# Pairing a minibinder with a DUF101 protein

Our target is a DUF101-domain-containing protein from core chlorophytes: MLLAGGSNLEEAFANAGLGMYNYMTPLTEIVPSCTWDFEVEGHDEQSLLYNFLDELLFVFSTDLLVCCELEVLHLDRETWKIRACGKGENFVRGQHASGTEIKAITYSAMQITEKDNDAEVFVIVDI

We start from this 65-residue minibinder: DEDRLEELASALARNRNVALIVASSPSYIVIRMNGDGVEIIGYGDSSAFRERAIEFLERLLERLQ

In silico complex, binder last:
């Protein structure tokens, strides 16, 4: 068997990011016209998830970028690094509907589970 | 897992200005507590995932009583 990347955890992380964005603005209204890559790192599984979502929130807060497509390309369990790619566009008030602002990612009751090639994450955010 | 459910319930009971993101493959939902009840906002490609999320929420609310 080839050592290929990708597991349900990568998809769960990506979907957590999309859930975060969709809560702030409906992703059905976002055109994937721009692409950006990014890397984050942590020191364990939970800090990696925290930093991943925090980077996505930061990019929205500073550049108004919203991903409607998001992929974790590589999740390194030895170095706790993520390489990811997002596609979307700038949020434009008056064009894109506004949901609820997320102010911060928290560690409160954060849960990450993997079993039988299935992964789930639970993250509490401040609104 | 009952221990994890209790932890989530305690965290949500302590603070009304939070939302819970539940994400997996292939789907996600976001759950918010508010003064009148619970709001669920989701993007679900799978009705089975949505049903499981609702069952999870019902169990969570039972613990908040």
């Amino acid at each position: 068997m080839l050592l290929a990347g990708g597991s349900n955890l990568e998809e769960a992380f990506a979907n957590a990011g999309l859930g975060m964005y969709n809560y702030m603005t409906p992703l059905t209204e976002i055109v994937p016209s721009c692409t950006w890559d990014f890397e984050v790192e942590g020191h364990d599984e939970q800090s990696l998830l925290y930093n991943f979502l925090d980077e996505l929130l930061f990019v929205f807060s500073t550049d108004l970028l919203v991903c409607c497509e998001l992929e974790v390309l590589h999740l390194d369990r030895e170095t706790w690094k993520i390489r990811a790619c997002g596609k979307g566009e700038n949020f434009v008030r008056g064009q894109h509907a506004s949901g609820t602002e997320i102010k911060a990612i928290t560690y409160s009751a954060m849960q990450i589970t993997e079993k039988d090639n299935d992964a789930e994450v639970f993250v509490i955010v401040d609104i | 897992d009952e221990d994890r459910l209790e932890e989530l319930a305690s965290a949500l009971a302590r603070n009304r200005n939070v939302a819970l993101i539940v994400a997996s493959s292939p789907s996600y939902i976001v759950i918010r507590m508010n003064g009148d009840g619970v709001e669920i906002i989701g993007y679900g490609d799978s009705s089975a995932f949505r049903e499981r999320a609702i069952e999870f929420l019902e169990r969570l609310l039972e613990r908040l009583q």

Let's look at the site, where a target strand runs beside a helix. The binder's first strand pairs with that strand: binder A19, I21 and A23 form backbone hydrogen bonds with target V125, V123 and V121. From the binder's second strand, Y28 and V30 cover the target helix around G19. The binder's helices meet target A109, Q111 and F122, and binder R52 forms a salt bridge with target E120.

Every structure and outcome here is computed, not measured: we are comparing how a model scores the interfaces it predicts. Each variant is made from the best design so far, the parent sequence, and all mutations are in the binder.

## Around the target helix

We begin with Y28→Q. The tyrosine lies across target N15, L18, G19 and N22. This variant is far inferior by the score, and the model cannot place it reliably. Glycine leaves a hollow on a helix surface, which a broad ring probably covers better than a flexible, polar glutamine.

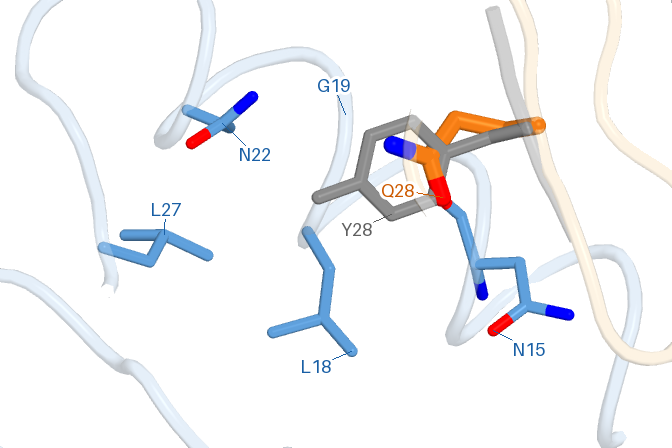
Y28→Q, with the old side chain in gray, the new one in orange, and target N15, L18, G19, N22 and L27 in blue. These views use one predicted model apiece and draw its polar contacts as dashes; the text follows the consensus of the predictions, so the two can differ.

Next door, S27→G removes a side chain from a residue that only grazes target N15. The mutation is predicted to stabilize the complex greatly, and it enters the parent sequence. Glycine grazes N15 too, and binder S25 loses a hydrogen bond to target E11, so contacts don't explain the gain. Perhaps glycine eases the turn into the second strand.

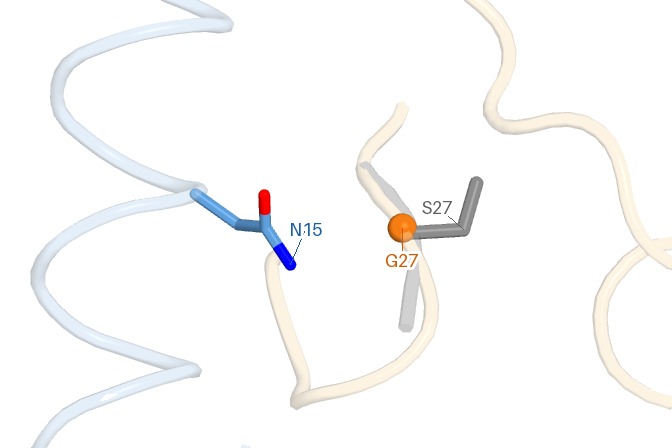
S27→G beside target N15.

A53→V enlarges a residue in the binder's second helix that has no lasting contact with the target. The score hardly moves. Valine doesn't engage the target either, and alanine stays.

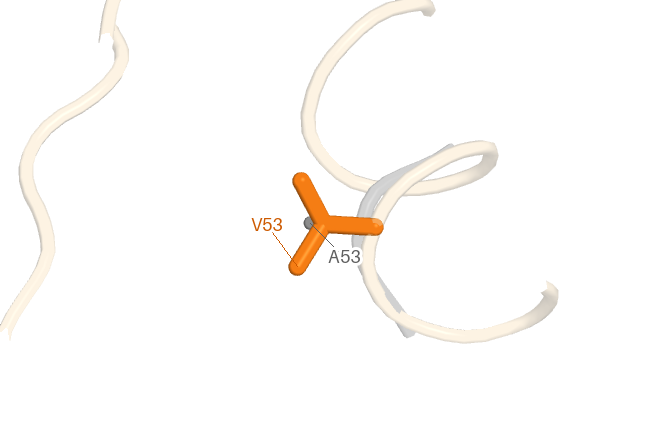
A53→V, with no target residue near enough to draw.

Now take G27→D/Y28→F, which changes both the glycine near target N15 and the ring over the helix. This pair is predicted to bind more weakly. Both positions keep their neighbours, while binder L12 reaches target I124 and binder S25 hydrogen-bonds to target D118. The cost could come from losing glycine's flexibility, tyrosine's hydroxyl, or both.

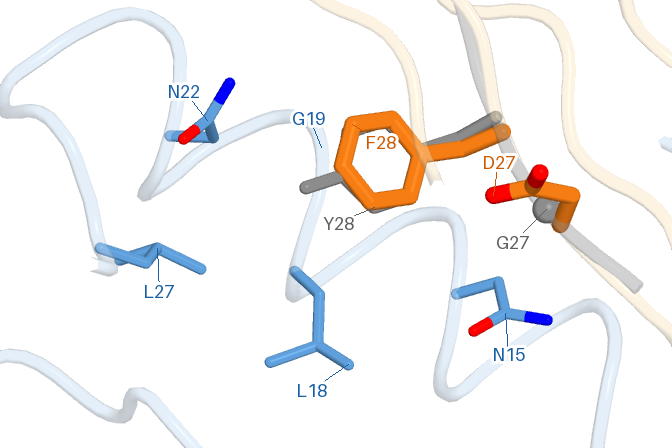
G27→D/Y28→F against target N15, L18, G19 and N22.

In the adjoining loop, P26→F replaces a proline that just brushes target N15. Predicted binding is essentially unchanged, so we keep the parent sequence. The ring rests on target D118, and binder S25 again bonds to that aspartate, but a charged surface probably offers phenylalanine little reward.

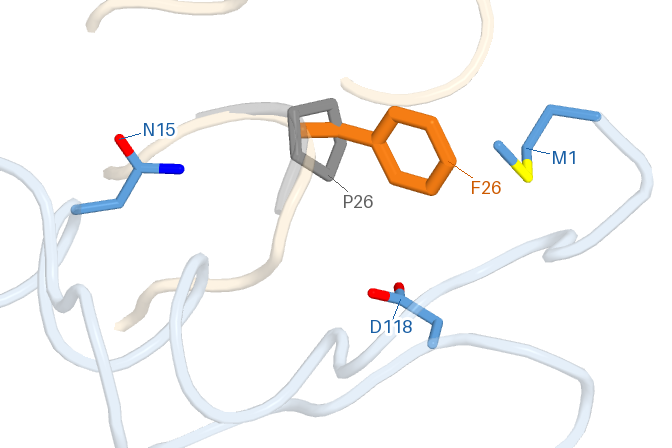
P26→F with target M1, N15 and D118.

## The sheet and the target's C-terminal end

A19→Y/Y28→V/V30→M alters three residues on one face of the sheet. A19 touches target Y23 and I127, Y28 covers the helix, and V30 meets target G19 and Y23. The prediction is a strongly destabilized complex. Y19 touches target V125 but loses the backbone bond to it, and V28 gives up target L18 and N22, which binder Y43 picks up. M30 keeps valine's partners. Disturbed strand pairing and the missing ring are both plausible causes.

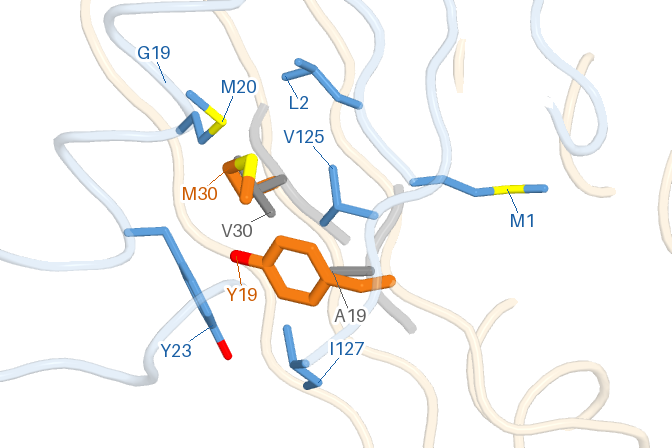
A19→Y and V30→M, two of the three mutations, near target G19, M20, Y23, V125 and I127.

What about N17→V? This loop asparagine bonds to target I127, backbone to backbone. By the score, valine is inferior, although it keeps the bond and adds contact with I127. A branched, nonpolar side chain may suit the loop's shape or exposure poorly.

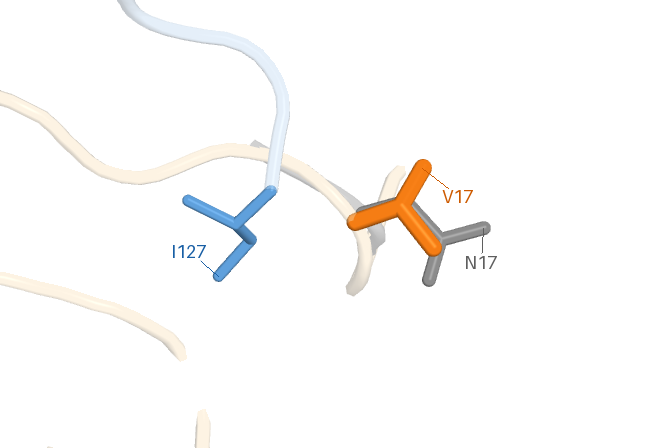
N17→V beside target I127.

A19→R/R32→K changes two residues that touch target I127, the alanine also meeting Y23. Much weaker binding is predicted, with no dependable placement of the binder. We might suspect that arginine crowds the paired strands, but we can't separate its effect from the lysine's.

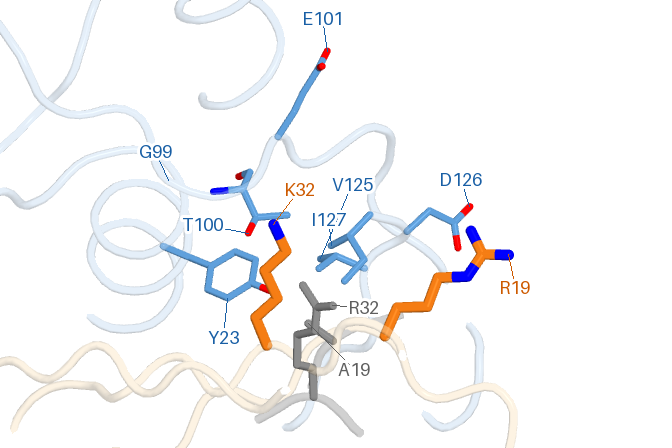
A19→R/R32→K laid onto the parent's pose, near target Y23, T100, V125 and I127.

With V18→S, we replace a valine that leans on target I124. The variant scores about level and is set aside. Serine only skims target residues 124 to 127, and binder A19 loses target I127. In possible compensation, the binder's own N15 hydrogen-bonds to target D126, and binder L20 and I21 settle against target I124 and V123.

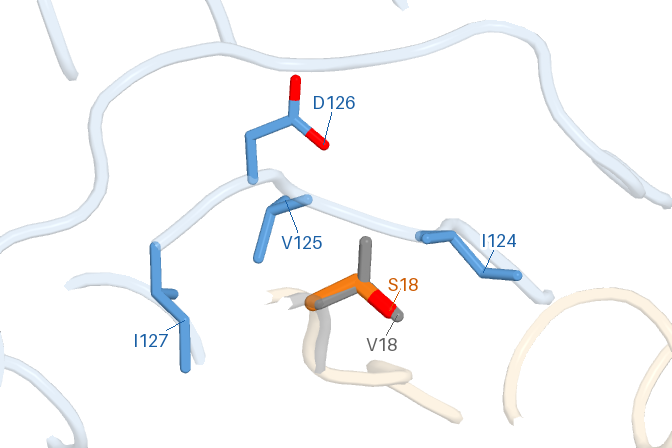
V18→S along target I124, V125, D126 and I127.

S25→E/Y28→R/F56→W spans the site. S25 touches target E11 and makes a backbone hydrogen bond to target N15, Y28 lies on the helix, and F56 meets target F122. The result is far inferior by the score, and the binder's position becomes uncertain. Losing the ring at 28 fits what we've seen, though a glutamate beside target E11 or a bulkier tryptophan could also hurt.

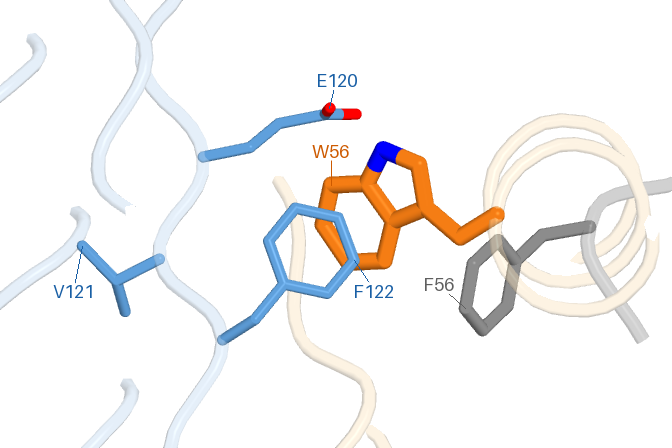
F56→W, one of the three mutations, laid onto the parent's pose by target E120, V121 and F122.

A19→Y/R32→N returns to the pair touching target I127. It is predicted to destabilize the complex severely, leaving no trustworthy contacts to read. Every variant with a large residue at 19 has now fared badly. That suggests limited room, although each carried other mutations.

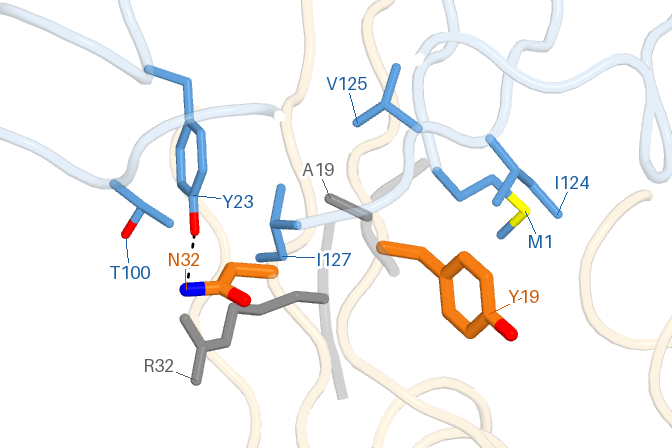
A19→Y/R32→N near target Y23, T100, V125 and I127.

N17→S revisits the asparagine whose backbone bonds to target I127. We see no appreciable change in score, and asparagine stays. Serine holds the same bond, as valine did, so the distinction probably lies in polarity or backbone preference.

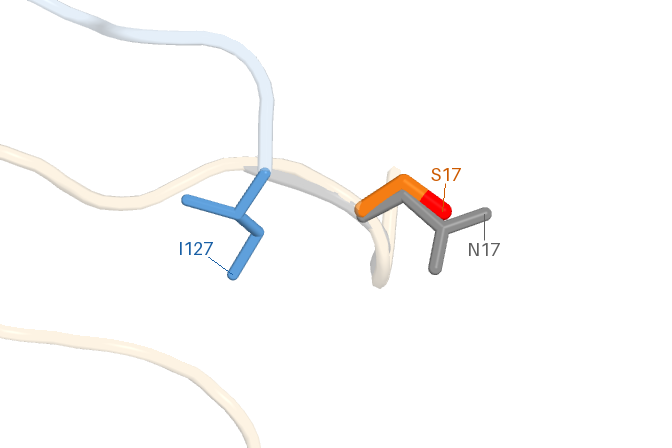
N17→S beside target I127.

## Loops, strands and the interface rim

Consider V18→S/P26→S/G37→R. The valine contacts target I124, the proline brushes target N15, and the loop glycine has no steady partner. Together, these mutations are predicted to make the binder hold more tightly, and all three join the parent sequence. The serines touch the target only lightly, and arginine makes no lasting contact. Elsewhere, binder N15 and S25 hydrogen-bond to target D126 and D118, and binder R32 reaches target Y23. The benefit may therefore be indirect. V18→S alone was neutral, so the other mutations or the combination presumably matter.

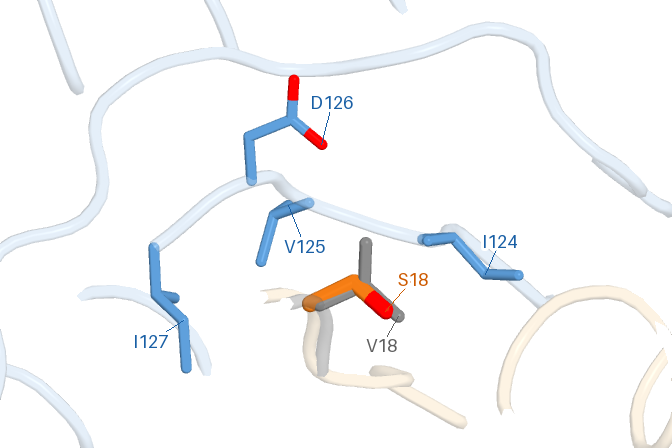
V18→S, one of the three mutations, with target I124 through I127.

A23→K changes a strand-pairing alanine tucked against target N15 and A16. Predicted binding is far weaker, and the model finds no convincing arrangement. There is probably no space for a long, charged side chain where the strand meets the target helix.

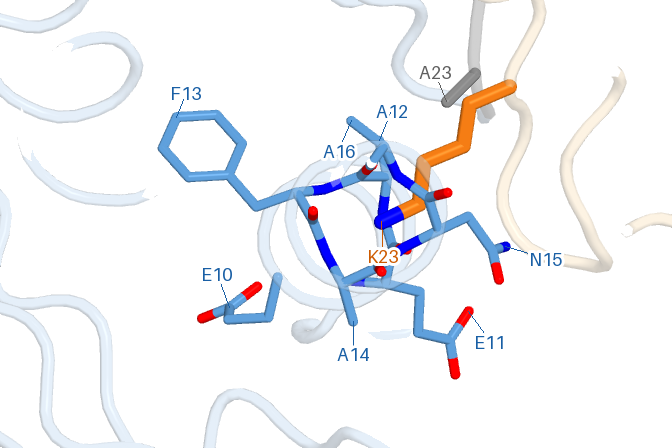
A23→K laid onto the parent's pose, against target helix residues E10 through A16.

R32→T shortens the arginine that now touches target Y23 and I127. The score is much the same, and the parent sequence stands. Threonine retains only Y23, while binder N17 picks up contact with I127, so arginine's reach and charge seem dispensable here.

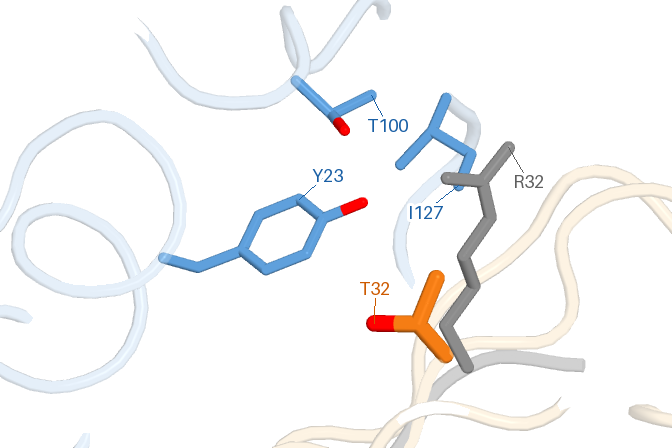
R32→T with target Y23, T100 and I127.

S47→E/L64→A changes two residues of the second helix, neither in steady contact with the target. Predicted stability is about equal, and we don't adopt the pair. Neither new residue engages the target, yet contacts shift. Binder R4 and E7 leave target Q111 and A109, while binder R52 and F56 gain contact with target E120 and A109, possibly an even trade.

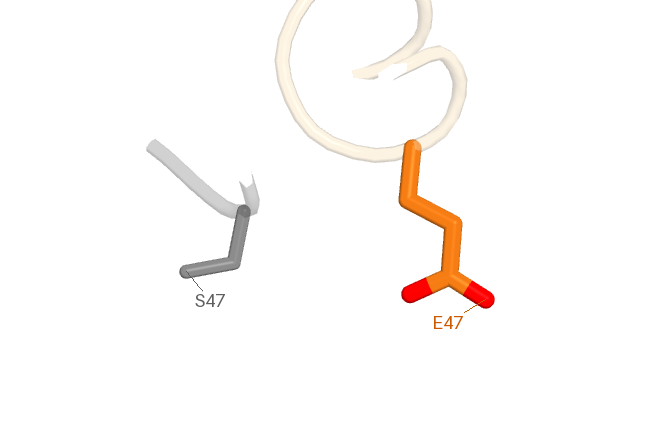
S47→E, with the old binder laid onto the new pose and no target residue near enough to draw.

N34→S/L64→A pairs that same helix mutation with one in a loop, again at residues without a steady target partner. This variant is far superior by the score and becomes the parent sequence. S34 now rests against target I127, and binder M33, E39 and R52 gain contacts with target I124, Y23 and E120. Binder R4 and E7 again let go. The previous variant points toward the serine, which may let the loop approach more closely, but N34→S is never tested alone.

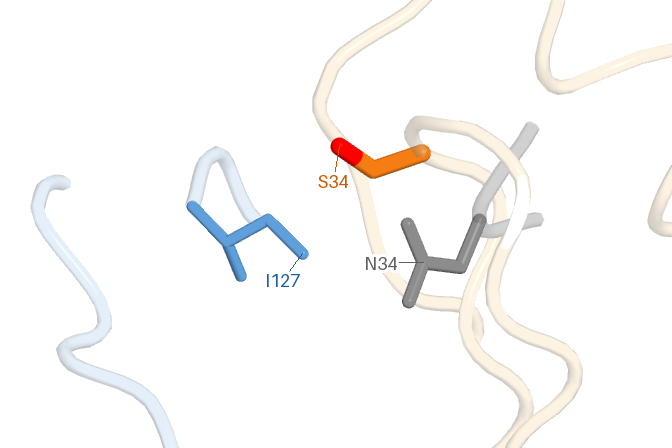
N34→S beside target I127.

V30→I adds a single carbon to the valine sitting on target G19 and Y23. It is predicted to bind much more weakly. Isoleucine touches the same residues, but binder M33, S34 and E39 lose the packing they just gained, while the first helix regains contact with target Q111 and A109. The extra bulk seems to prop the sheet away from the target.

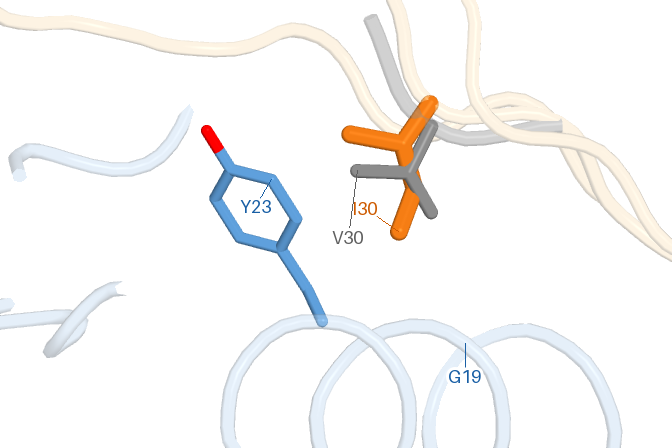
V30→I against target G19 and Y23.

## The interface as a whole

The best design carries V18→S/P26→S/S27→G/N34→S/G37→R/L64→A. It is far superior to the start by the score, and its interface is predicted with confidence.

Here is its sequence: DEDRLEELASALARNRNSALIVASSSGYIVIRMSGDRVEIIGYGDSSAFRERAIEFLERLLERAQ

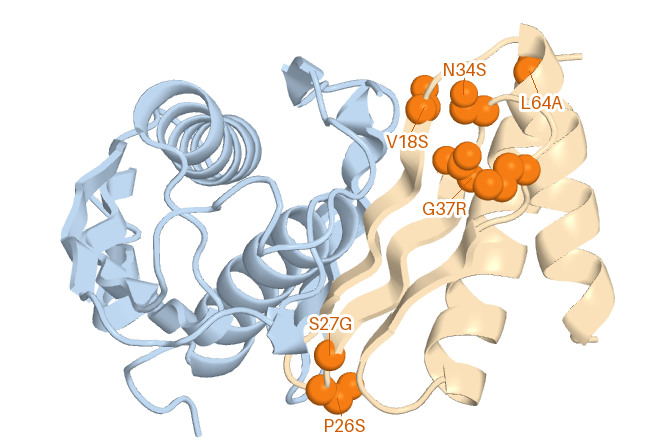
The final complex, with the target in pale blue, the binder in pale orange, and side chains that differ from the start as orange spheres.

So what does this target want? The predictions favor a binder strand paired with target V121, V123 and V125, with small alanines at binder positions 19 and 23 flanking the hydrophobic I21. Over the target helix, they favor valine at 30 and tyrosine at 28, which in the final model also hydrogen-bonds to target N22. Binder E39 and I41 meet target Y23, binder V22 and F56 meet target F122, and binder R52 pairs with target E120, though none of these is tested on its own.

Around that core, the predictions prefer glycine at binder position 27, a small polar residue at 17, and serine at 34 alongside alanine at 64. They argue against lysine at 23, even slightly more bulk at 30, removing the ring at 28, and probably large residues at 19. The common theme appears to be side chains that let the binder's sheet lie close against the target.